# Side-chain swaps in a minibinder against MntR

The binder covers a largely helical surface of the bacterial transcriptional regulator MntR, where a hydrophobic patch lies among charged side chains. All structures and binding effects here are computed rather than measured, and may not hold in an experiment.

Target sequence: MLSPAIEDYLKAIYKLQKRHGRVTTSAIAEKLTLSNATVTAMIKRLAKKRLLKHISYHGVVLTNDGEKIALKVIRRHRLVESFLKEVLGVDWDKVHVEAEKLEHFISDEILDRIDQVLGYPKADLHGDPIPTRDGKIESVEGNHPLSDVEVGRTVVISCVSDGDPNKLRYMAELGLFPGVSVGIRDKAPFEGDIFIKVGLSEHRLPKDVARSIYVTRTEEKREEN

Starting binder, 63 residues: SDAELIFEVLPSLYDALLKYRRRNSDSDDDDDDDDDDDDRMLLKDLEKAIAKYEELYEKSKNQ

The predicted pose of the binder on its target:
Amino acid sequence: MLSPAIEDYLKAIYKLQKRHGRVTTSAIAEKLTLSNATVTAMIKRLAKKRLLKHISYHGVVLTNDGEKIALKVIRRHRLVESFLKEVLGVDWDKVHVEAEKLEHFISDEILDRIDQVLGYPKADLHGDPIPTRDGKIESVEGNHPLSDVEVGRTVVISCVSDGDPNKLRYMAELGLFPGVSVGIRDKAPFEGDIFIKVGLSEHRLPKDVARSIYVTRTEEKREEN
Amino acid sequence: SDAELIFEVLPSLYDALLKYRRRNSDSDDDDDDDDDDDDRMLLKDLEKAIAKYEELYEKSKNQ
């Protein structure tokens, strides 16, 4: 296994590529909470290792080798999160931080046992797809933020961002989990709150929280009658 | 069988957490006021789980 720092960079770059296409030094620095100078130095090292390329006007792009490593780290992360929740009862807003600590130190052999204990899950507790052992991962194309859903629509939560424990706790308090149906009742002006219905309850959801919730393409209402 | 697999995984997670703490307990970092307590809590949770699944494993041998 490569160093934890290298694995963290490759994982971060992979996730940024999937969300934005173009990955800048500044985006990496922000995601990892590091200085631009520190990130620039590591990017040069990773390029020399042929794990990424820095391409003018396109930013940072992982090579095939870099992507394979990133997907292995992501697989470790998502399986460990699920194990911590299911077996140890670690709260869903805390599993991400704990998995970040452990993911660099889990052997493939132990990871296979975790996979088996969990019943070979295809997605983690936050709804994120788990990469297969051979480095394949289901596409999340067609997912879009809940904040973009039009008023009057009902959609199903596909996944949630797991990087902010405060948002995760707030989502849990409102019953907002993968698989839950959400109706958009109204939106306040000027990037304001989004008024939602979850089951029989109505809530006012800050737009920033709604941006962290992802839904599959607009659910077609089967709301007969 | 699930108890046996879990009992095999838990010590490895405990060791992984110790490796993490050794690497990051360079004490030079100061963003860890409450994080140290969280790490100790996970270690204790793992210790409790190891004891729990050890007992369950022993019971499964009598079946």
């Amino acid at each position: 296994m490569l160093s934890p720092a290298i694995e963290d960079y490759l994982k971060a770059i992979y996730k940024l590529q999937k969300r934005h296409g173009r990955v800048t030094t500044s985006a990496i620095a922000e995601k990892l909470t590091l200085s631009n100078a520190t990130v620039t130095a590591m990017i040069k090292r990773l390029a020399k290792k042929r794990l990424l390329k820095h391409i003018s006007y396109h930013g940072v792009v992982l090579t095939n080798d870099g992507e394979k490593i990133a997907l292995k780290v992501i697989r470790r992360h998502r399986l460990v999160e699920s194990f911590l929740k299911e077996v140890l009862g670690v709260d869903w807003d805390k599993v991400h931080v704990e998995a970040e600590k452990l993911e660099h130190f889990i052997s493939d052999e132990i990871l296979d046992r975790i996979d088996q204990v969990l019943g070979y899950p295809k997605a983690d507790l936050h709804g994120d797809p788990i990469p297969t052992r051979d480095g394949k991962i289901e596409s999340v194309e067609g997912n879009h933020p809940l904040s973009d859903v039009e008023v009057g629509r009902t959609v199903v939560i596909s996944c949630v961002s797991d990087g902010d424990p405060n948002k995760l706790r707030y989502m849990a308090e409102l019953g907002l989990f993968p698989g839950v149906s959400v109706g958009i009742r109204d939106k306040a002006p000027f990037e304001g709150d989004i008024f939602i219905k979850v089951g029989l309850s109505e809530h006012r959801l800050p737009k920033d929280v709604a941006r962290s919730i992802y839904v599959t393409r607009t659910e077609e209402k089967r709301e007969e009658n | 069988s699930d108890a046996e697999l879990i009992f095999e995984v838990l010590p490895s997670l405990y060791d992984a957490l110790l490796k993490y703490r050794r690497r990051n307990s360079d004490s030079d970092d100061d963003d860890d006021d409450d994080d140290d307590d969280d790490d100790r809590m996970l270690l204790k949770d793992l210790e409790k789980a190891i004891a729990k699944y050890e007992e369950l494993y022993e019971k499964s041998k009598n079946q």

The target's patch includes F83, V87, L88, F105, I106, I110, I114 and V117, with E98, K101 and R113 supplying charge. Binder helix 1 covers most of it, while helix 2 meets target V87, L88, E98 and K101. Every swap is in the binder, and each variant is compared with the parent sequence, the best design up to that point.

## 1. S12V/L13E/R23H/D39N

This variant comes out far behind in the prediction and cannot be placed reliably on the target. Binder L13 normally rests against target F83 and I106, so burying a carboxylate there is a likely cause, though the other swaps may contribute.

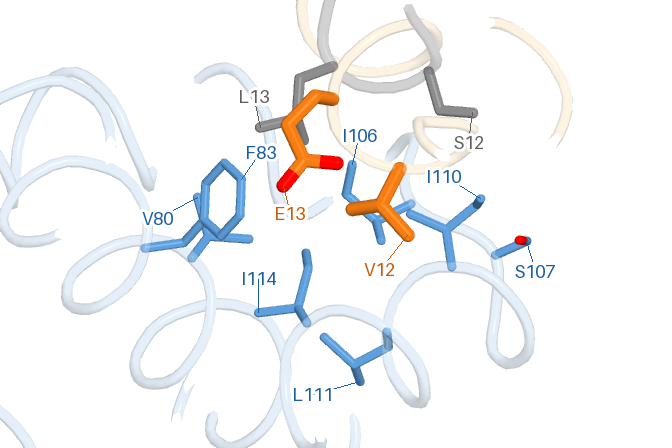
L13E and S12V overlaid on the parent pose near target F83, I106 and I110, with old side chains gray, new ones orange and target residues blue. In every panel, a dashed line is a polar contact in that particular model; the text follows the consensus of the predictions, so the two can differ.

## 2. S12V/L13I/A16K/L42K

These swaps are expected to hurt badly, and no dependable binding mode emerges. Lysine puts length and charge where the binder's small A16 meets target F105. Valine and isoleucine also branch close to the backbone, which may suit helix 1 poorly.

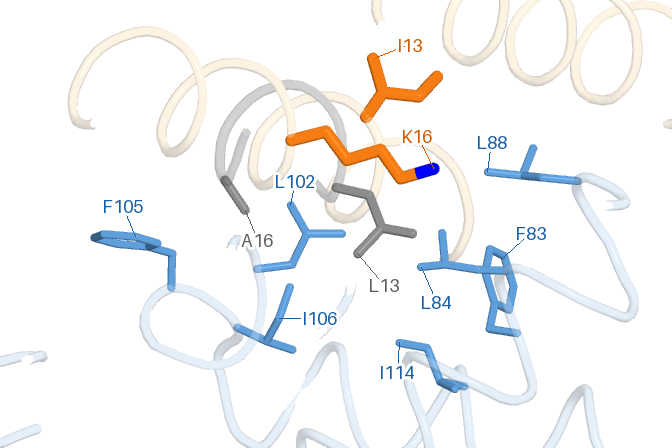
L13I and A16K overlaid on the parent pose near target F83, F105 and I106.

## 3. V9F/L10E/L13Y/R23Q

The result is a large predicted loss, with the binder's position uncertain. Binder V9, L10 and L13 all touch target F83 in the parent sequence. Added rings and a charge probably disrupt this close aliphatic fit.

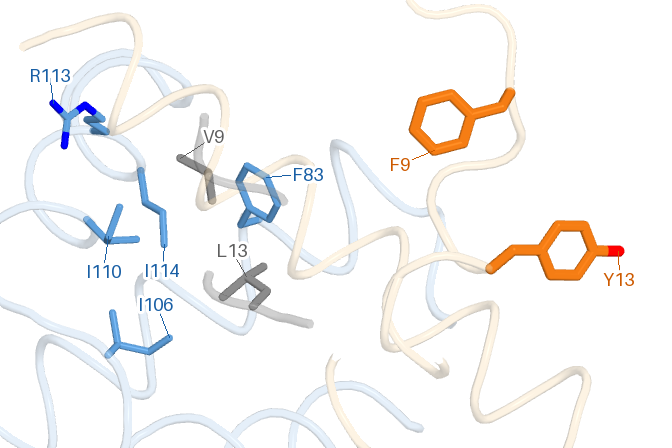
V9F and L13Y overlaid on the parent pose near target F83, I110 and I114.

## 4. L10I/L42Q

This pair is expected to reduce affinity sharply. Binder Q42 trades packing against target E98 for a hydrogen bond to K101, while binder I10 loses the leucine's contact with target F83. Binder L13 and L46 also slip off target I106 and L88, respectively, suggesting a disturbed hydrophobic fit.

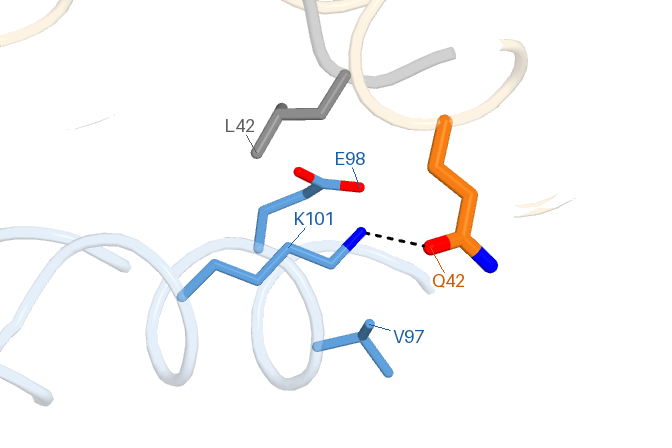
L42Q near target E98 and K101, with the old binder overlaid on the new pose.

## 5. L5I/D38S

The variant comes out ahead in the prediction and becomes the parent sequence. Binder I5 keeps the leucine's contacts with target R113, Q116 and V117, and binder D2 now reaches V117 too. Where binder D38 had no stable partner, serine hydrogen-bonds to target E98 and K101. A neutral hydroxyl plausibly suits this mixed-charge site, although neither swap is tested alone.

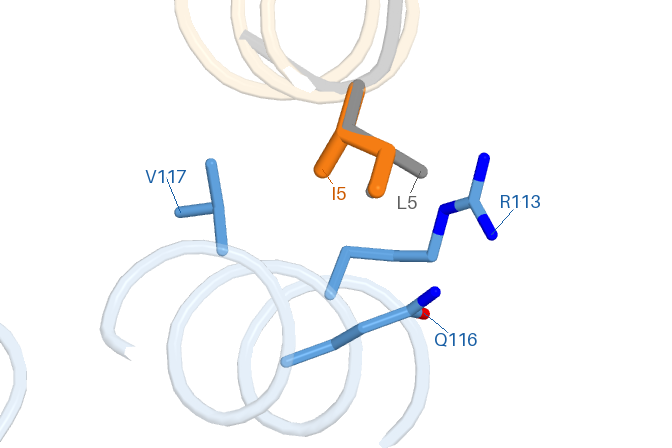
L5I beside target R113, Q116 and V117.

## 6. L17Y/K19M/S38D/A49Y

A large predicted loss follows. Binder Y17 gains a hydrogen bond to target E98, and binder Y49 to the backbone of target L88. However, restoring aspartate at binder position 38 removes the serine's bonds to target E98 and K101. That change, or the bulk of the tyrosines, may outweigh the additions.

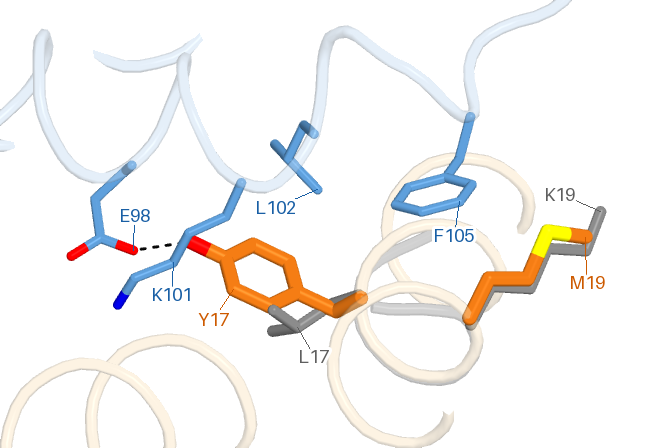
L17Y and K19M beside target E98, K101, L102 and F105.

## 7. F7W/K19E

Predicted binding is essentially unchanged, so the parent sequence stays. Neither ring at binder position 7 engages the target steadily. Binder E19 lies against target F105 as lysine does, suggesting that this contact depends little on charge.

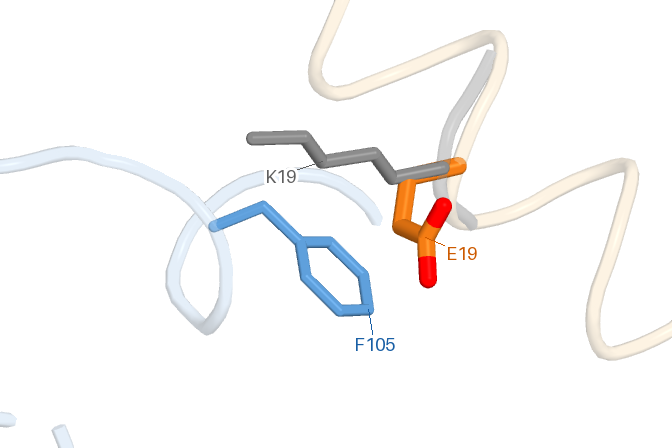
K19E beside target F105.

## 8. D2M/R23Y

These swaps come out level in the prediction and are not kept. Binder M2 still meets target V117, and binder Y23 covers target P4 and F105 as arginine does. Binder I6 loses touch with target F83 at no evident net cost.

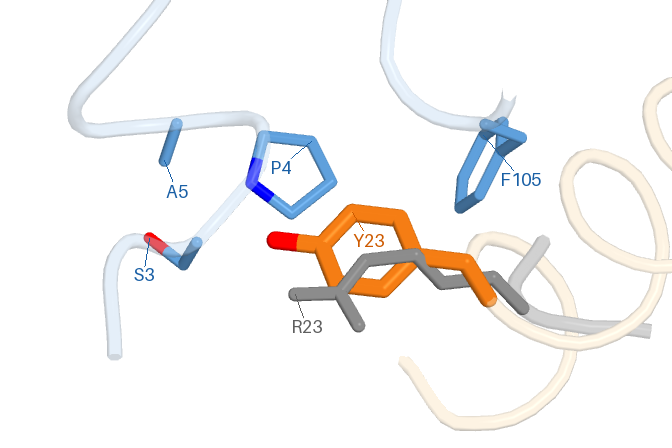
R23Y beside target P4 and F105.

## 9. E8Q/L10W/R23Y/L42R

The combination is expected to hurt severely, and it yields no trustworthy complex. Tryptophan may be too large for binder L10's place against target F83. The swaps also remove binder E8's salt bridge to target R113 and replace the leucine next to target E98, so the cause is not isolated.

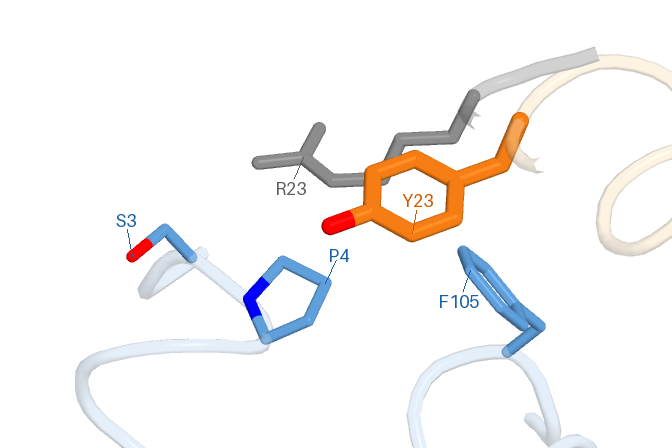
R23Y with target S3, P4 and F105.

## 10. L10F/K19V

This variant falls far behind in the prediction, without a well-defined placement. Since binder position 19 accepts glutamate, suspicion falls mainly on L10F, whose rigid ring may crowd target F83. Valine's weaker helix preference could add to the cost.

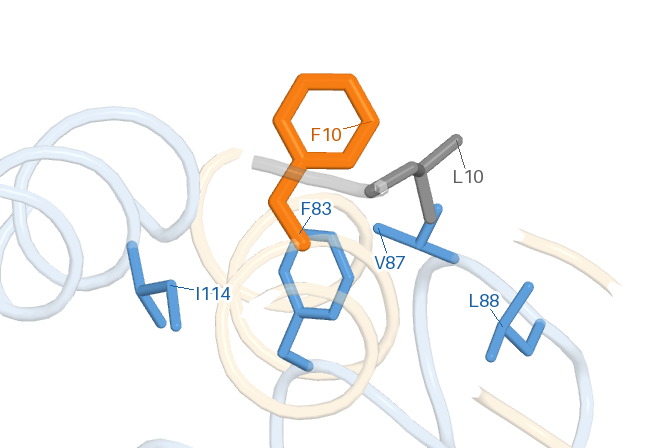
L10F overlaid on the parent pose near target F83, V87 and L88.

## 11. V9I/K19G/Y20E/R23Y

Together these swaps are expected to reduce affinity greatly. Binder I9 exchanges target I110 for V117, and binder G19 only grazes target F105. Binder E20 still meets target K101 and F105, but without an aromatic face. Thinner cover over F105 and a helix loosened by glycine are plausible causes.

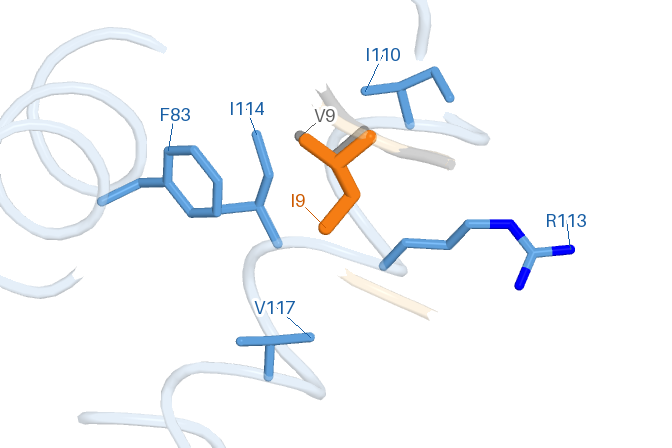
V9I among target F83, I110, R113, I114 and V117.

## 12. E8Q/V9I/D39T/D45R

This set brings a predicted gain and is carried forward as the parent sequence. Binder T39 replaces a salt bridge to target K101 with a hydrogen bond and removes a negative charge near target E98. Binder R45 lies against target L88 and V90 and hydrogen-bonds to the L88 backbone, whereas aspartate hardly reached that residue.

Binder Q8 gives up the salt bridge to target R113, and binder I9 keeps target F83, R113 and I114 but leaves I110. The helix 2 changes look the likeliest source of the gain, but no swap can be credited alone.

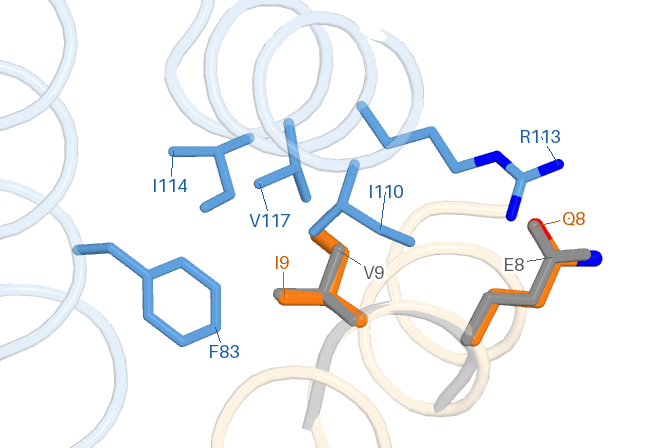
V9I and E8Q beside target F83, I110, R113 and I114.

## 13. I6V/L10M/S12E/L17Y

The prediction puts this variant far behind. The swapped positions keep their partners, while binder M10 adds target L88 and binder Y17 hydrogen-bonds to target E98. Elsewhere, binder D2, L13 and R45 lose their packing with target V117, I106 and L88, respectively, suggesting that the binder sits less snugly overall.

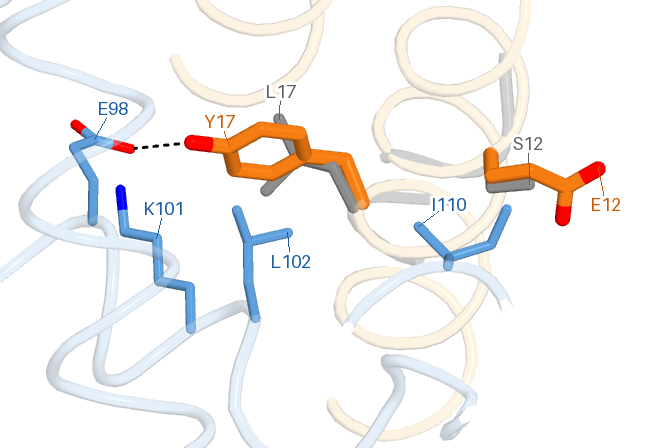
L17Y and S12E beside target E98, K101, L102 and I110.

## 14. I5Q/S12D/L42K/R45Y

A heavy predicted loss results, and the binding mode is unresolved. Polar groups now face target V117 and I110 from binder positions 5 and 12, which probably weakens hydrophobic packing. The arginine that bonds to the backbone of target L88 is also gone.

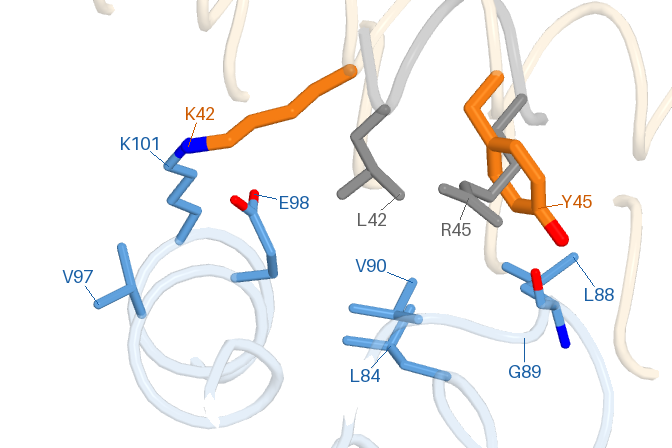
R45Y and L42K overlaid on the parent pose near target L88, V90 and E98.

## 15. K19E/D35E

The pair is expected to make little difference and is not adopted. Binder E19 retains target F105, and binder position 35 still lacks a lasting contact. A new salt bridge from binder D36 to target K101 brings no clear benefit.

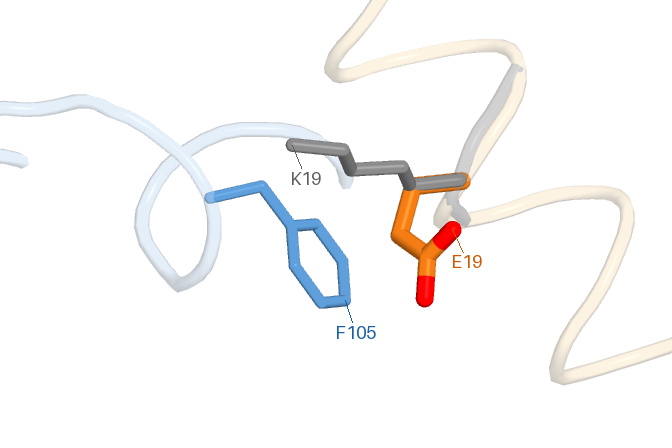
K19E next to target F105.

## 16. R23Y/L46I

The variant ties with the parent sequence in the prediction and does not replace it. Binder Y23 touches target F105 as well as P4, while binder I46 draws back from target L88. The effects may cancel, or both may be small.

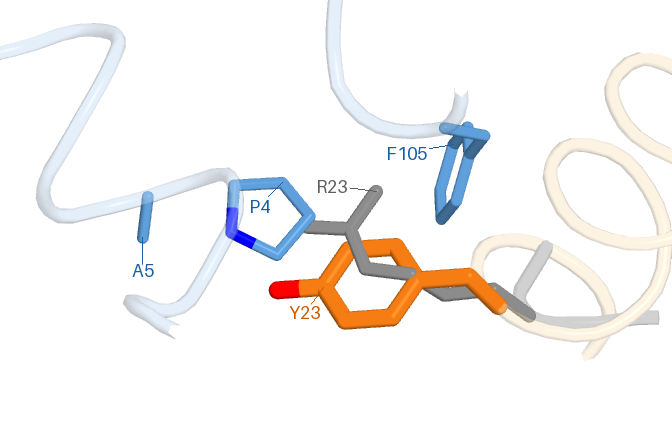
R23Y with target P4, A5 and F105.

## 17. I9Y/L10A/L13A/L42F

These swaps are expected to reduce affinity steeply, with no convincing complex. Alanines strip away the binder leucines that cover target F83, and tyrosine may not fit the isoleucine's space beside target I114.

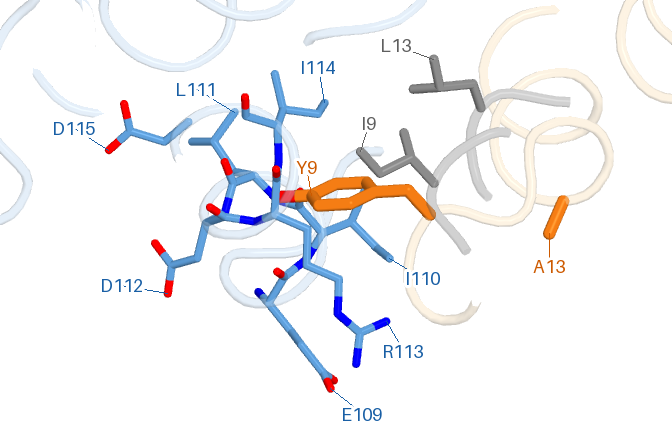
I9Y and L13A overlaid on the parent pose near target I110, R113 and I114.

## 18. Q8I/K19E

Predicted affinity holds steady, and the parent sequence is retained. Binder I8 rests on target R113, which glutamine only brushes, and binder E19 again keeps target F105. The extra packing appears to add little.

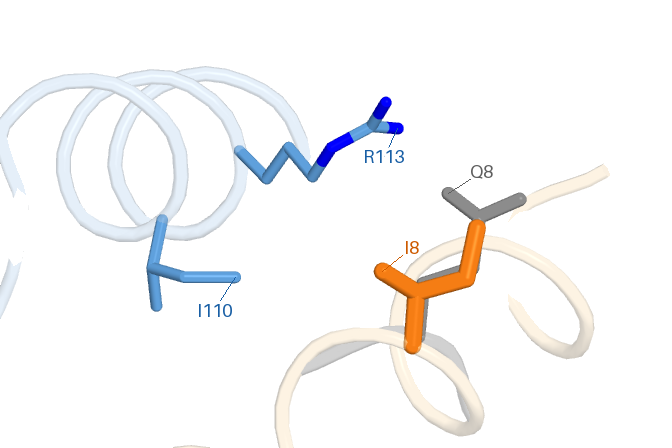
Q8I beside target I110 and R113.

## The resulting design

The best design overall is variant 12, which carries L5I/E8Q/V9I/D38S/D39T/D45R. It comes out ahead of the starting binder in the prediction, with a confidently modelled interface.

Final sequence: SDAEIIFQILPSLYDALLKYRRRNSDSDDDDDDDDDDSTRMLLKRLEKAIAKYEELYEKSKNQ

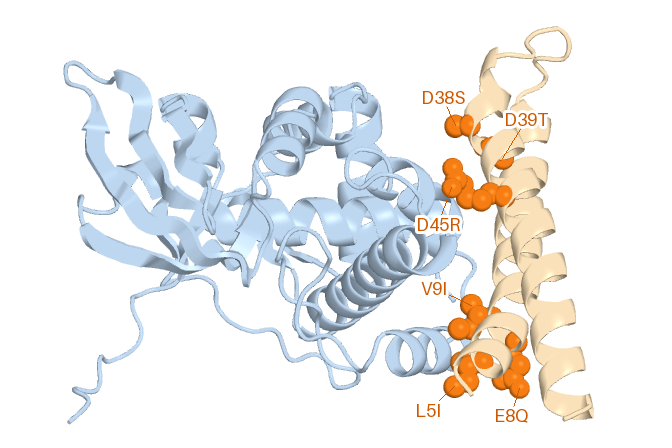
The final complex, with the target pale blue, the binder pale orange and side chains that differ from the start as orange spheres.

## What MntR wants from a binder

The predictions favor medium-sized aliphatic side chains around target F83: valine or isoleucine at binder position 9, and leucine at 10 and 13. Binder I5 and I6 extend this core toward target V117, while binder S12, A16, L17 and Y20 cover the stretch from target K101 to I110. On helix 2, the predictions favor small neutral hydrogen-bonding residues at 38 and 39 near target K101, leucine at 42 against target E98, and arginine at 45 reaching target L88 and V90. Binder positions 2, 7, 8, 19, 23 and 35 appear more permissive.

Because swaps always come in groups, these preferences are inferences. Still, every variant that alters binder L10, S12, L13, L17 or L42 shows a large predicted loss. The predictions therefore favor keeping charges, aromatic rings and alanine truncations out of positions 9, 10 and 13, avoiding aspartate at 38 and 39, and not trading hydrophobic fit for an extra hydrogen bond.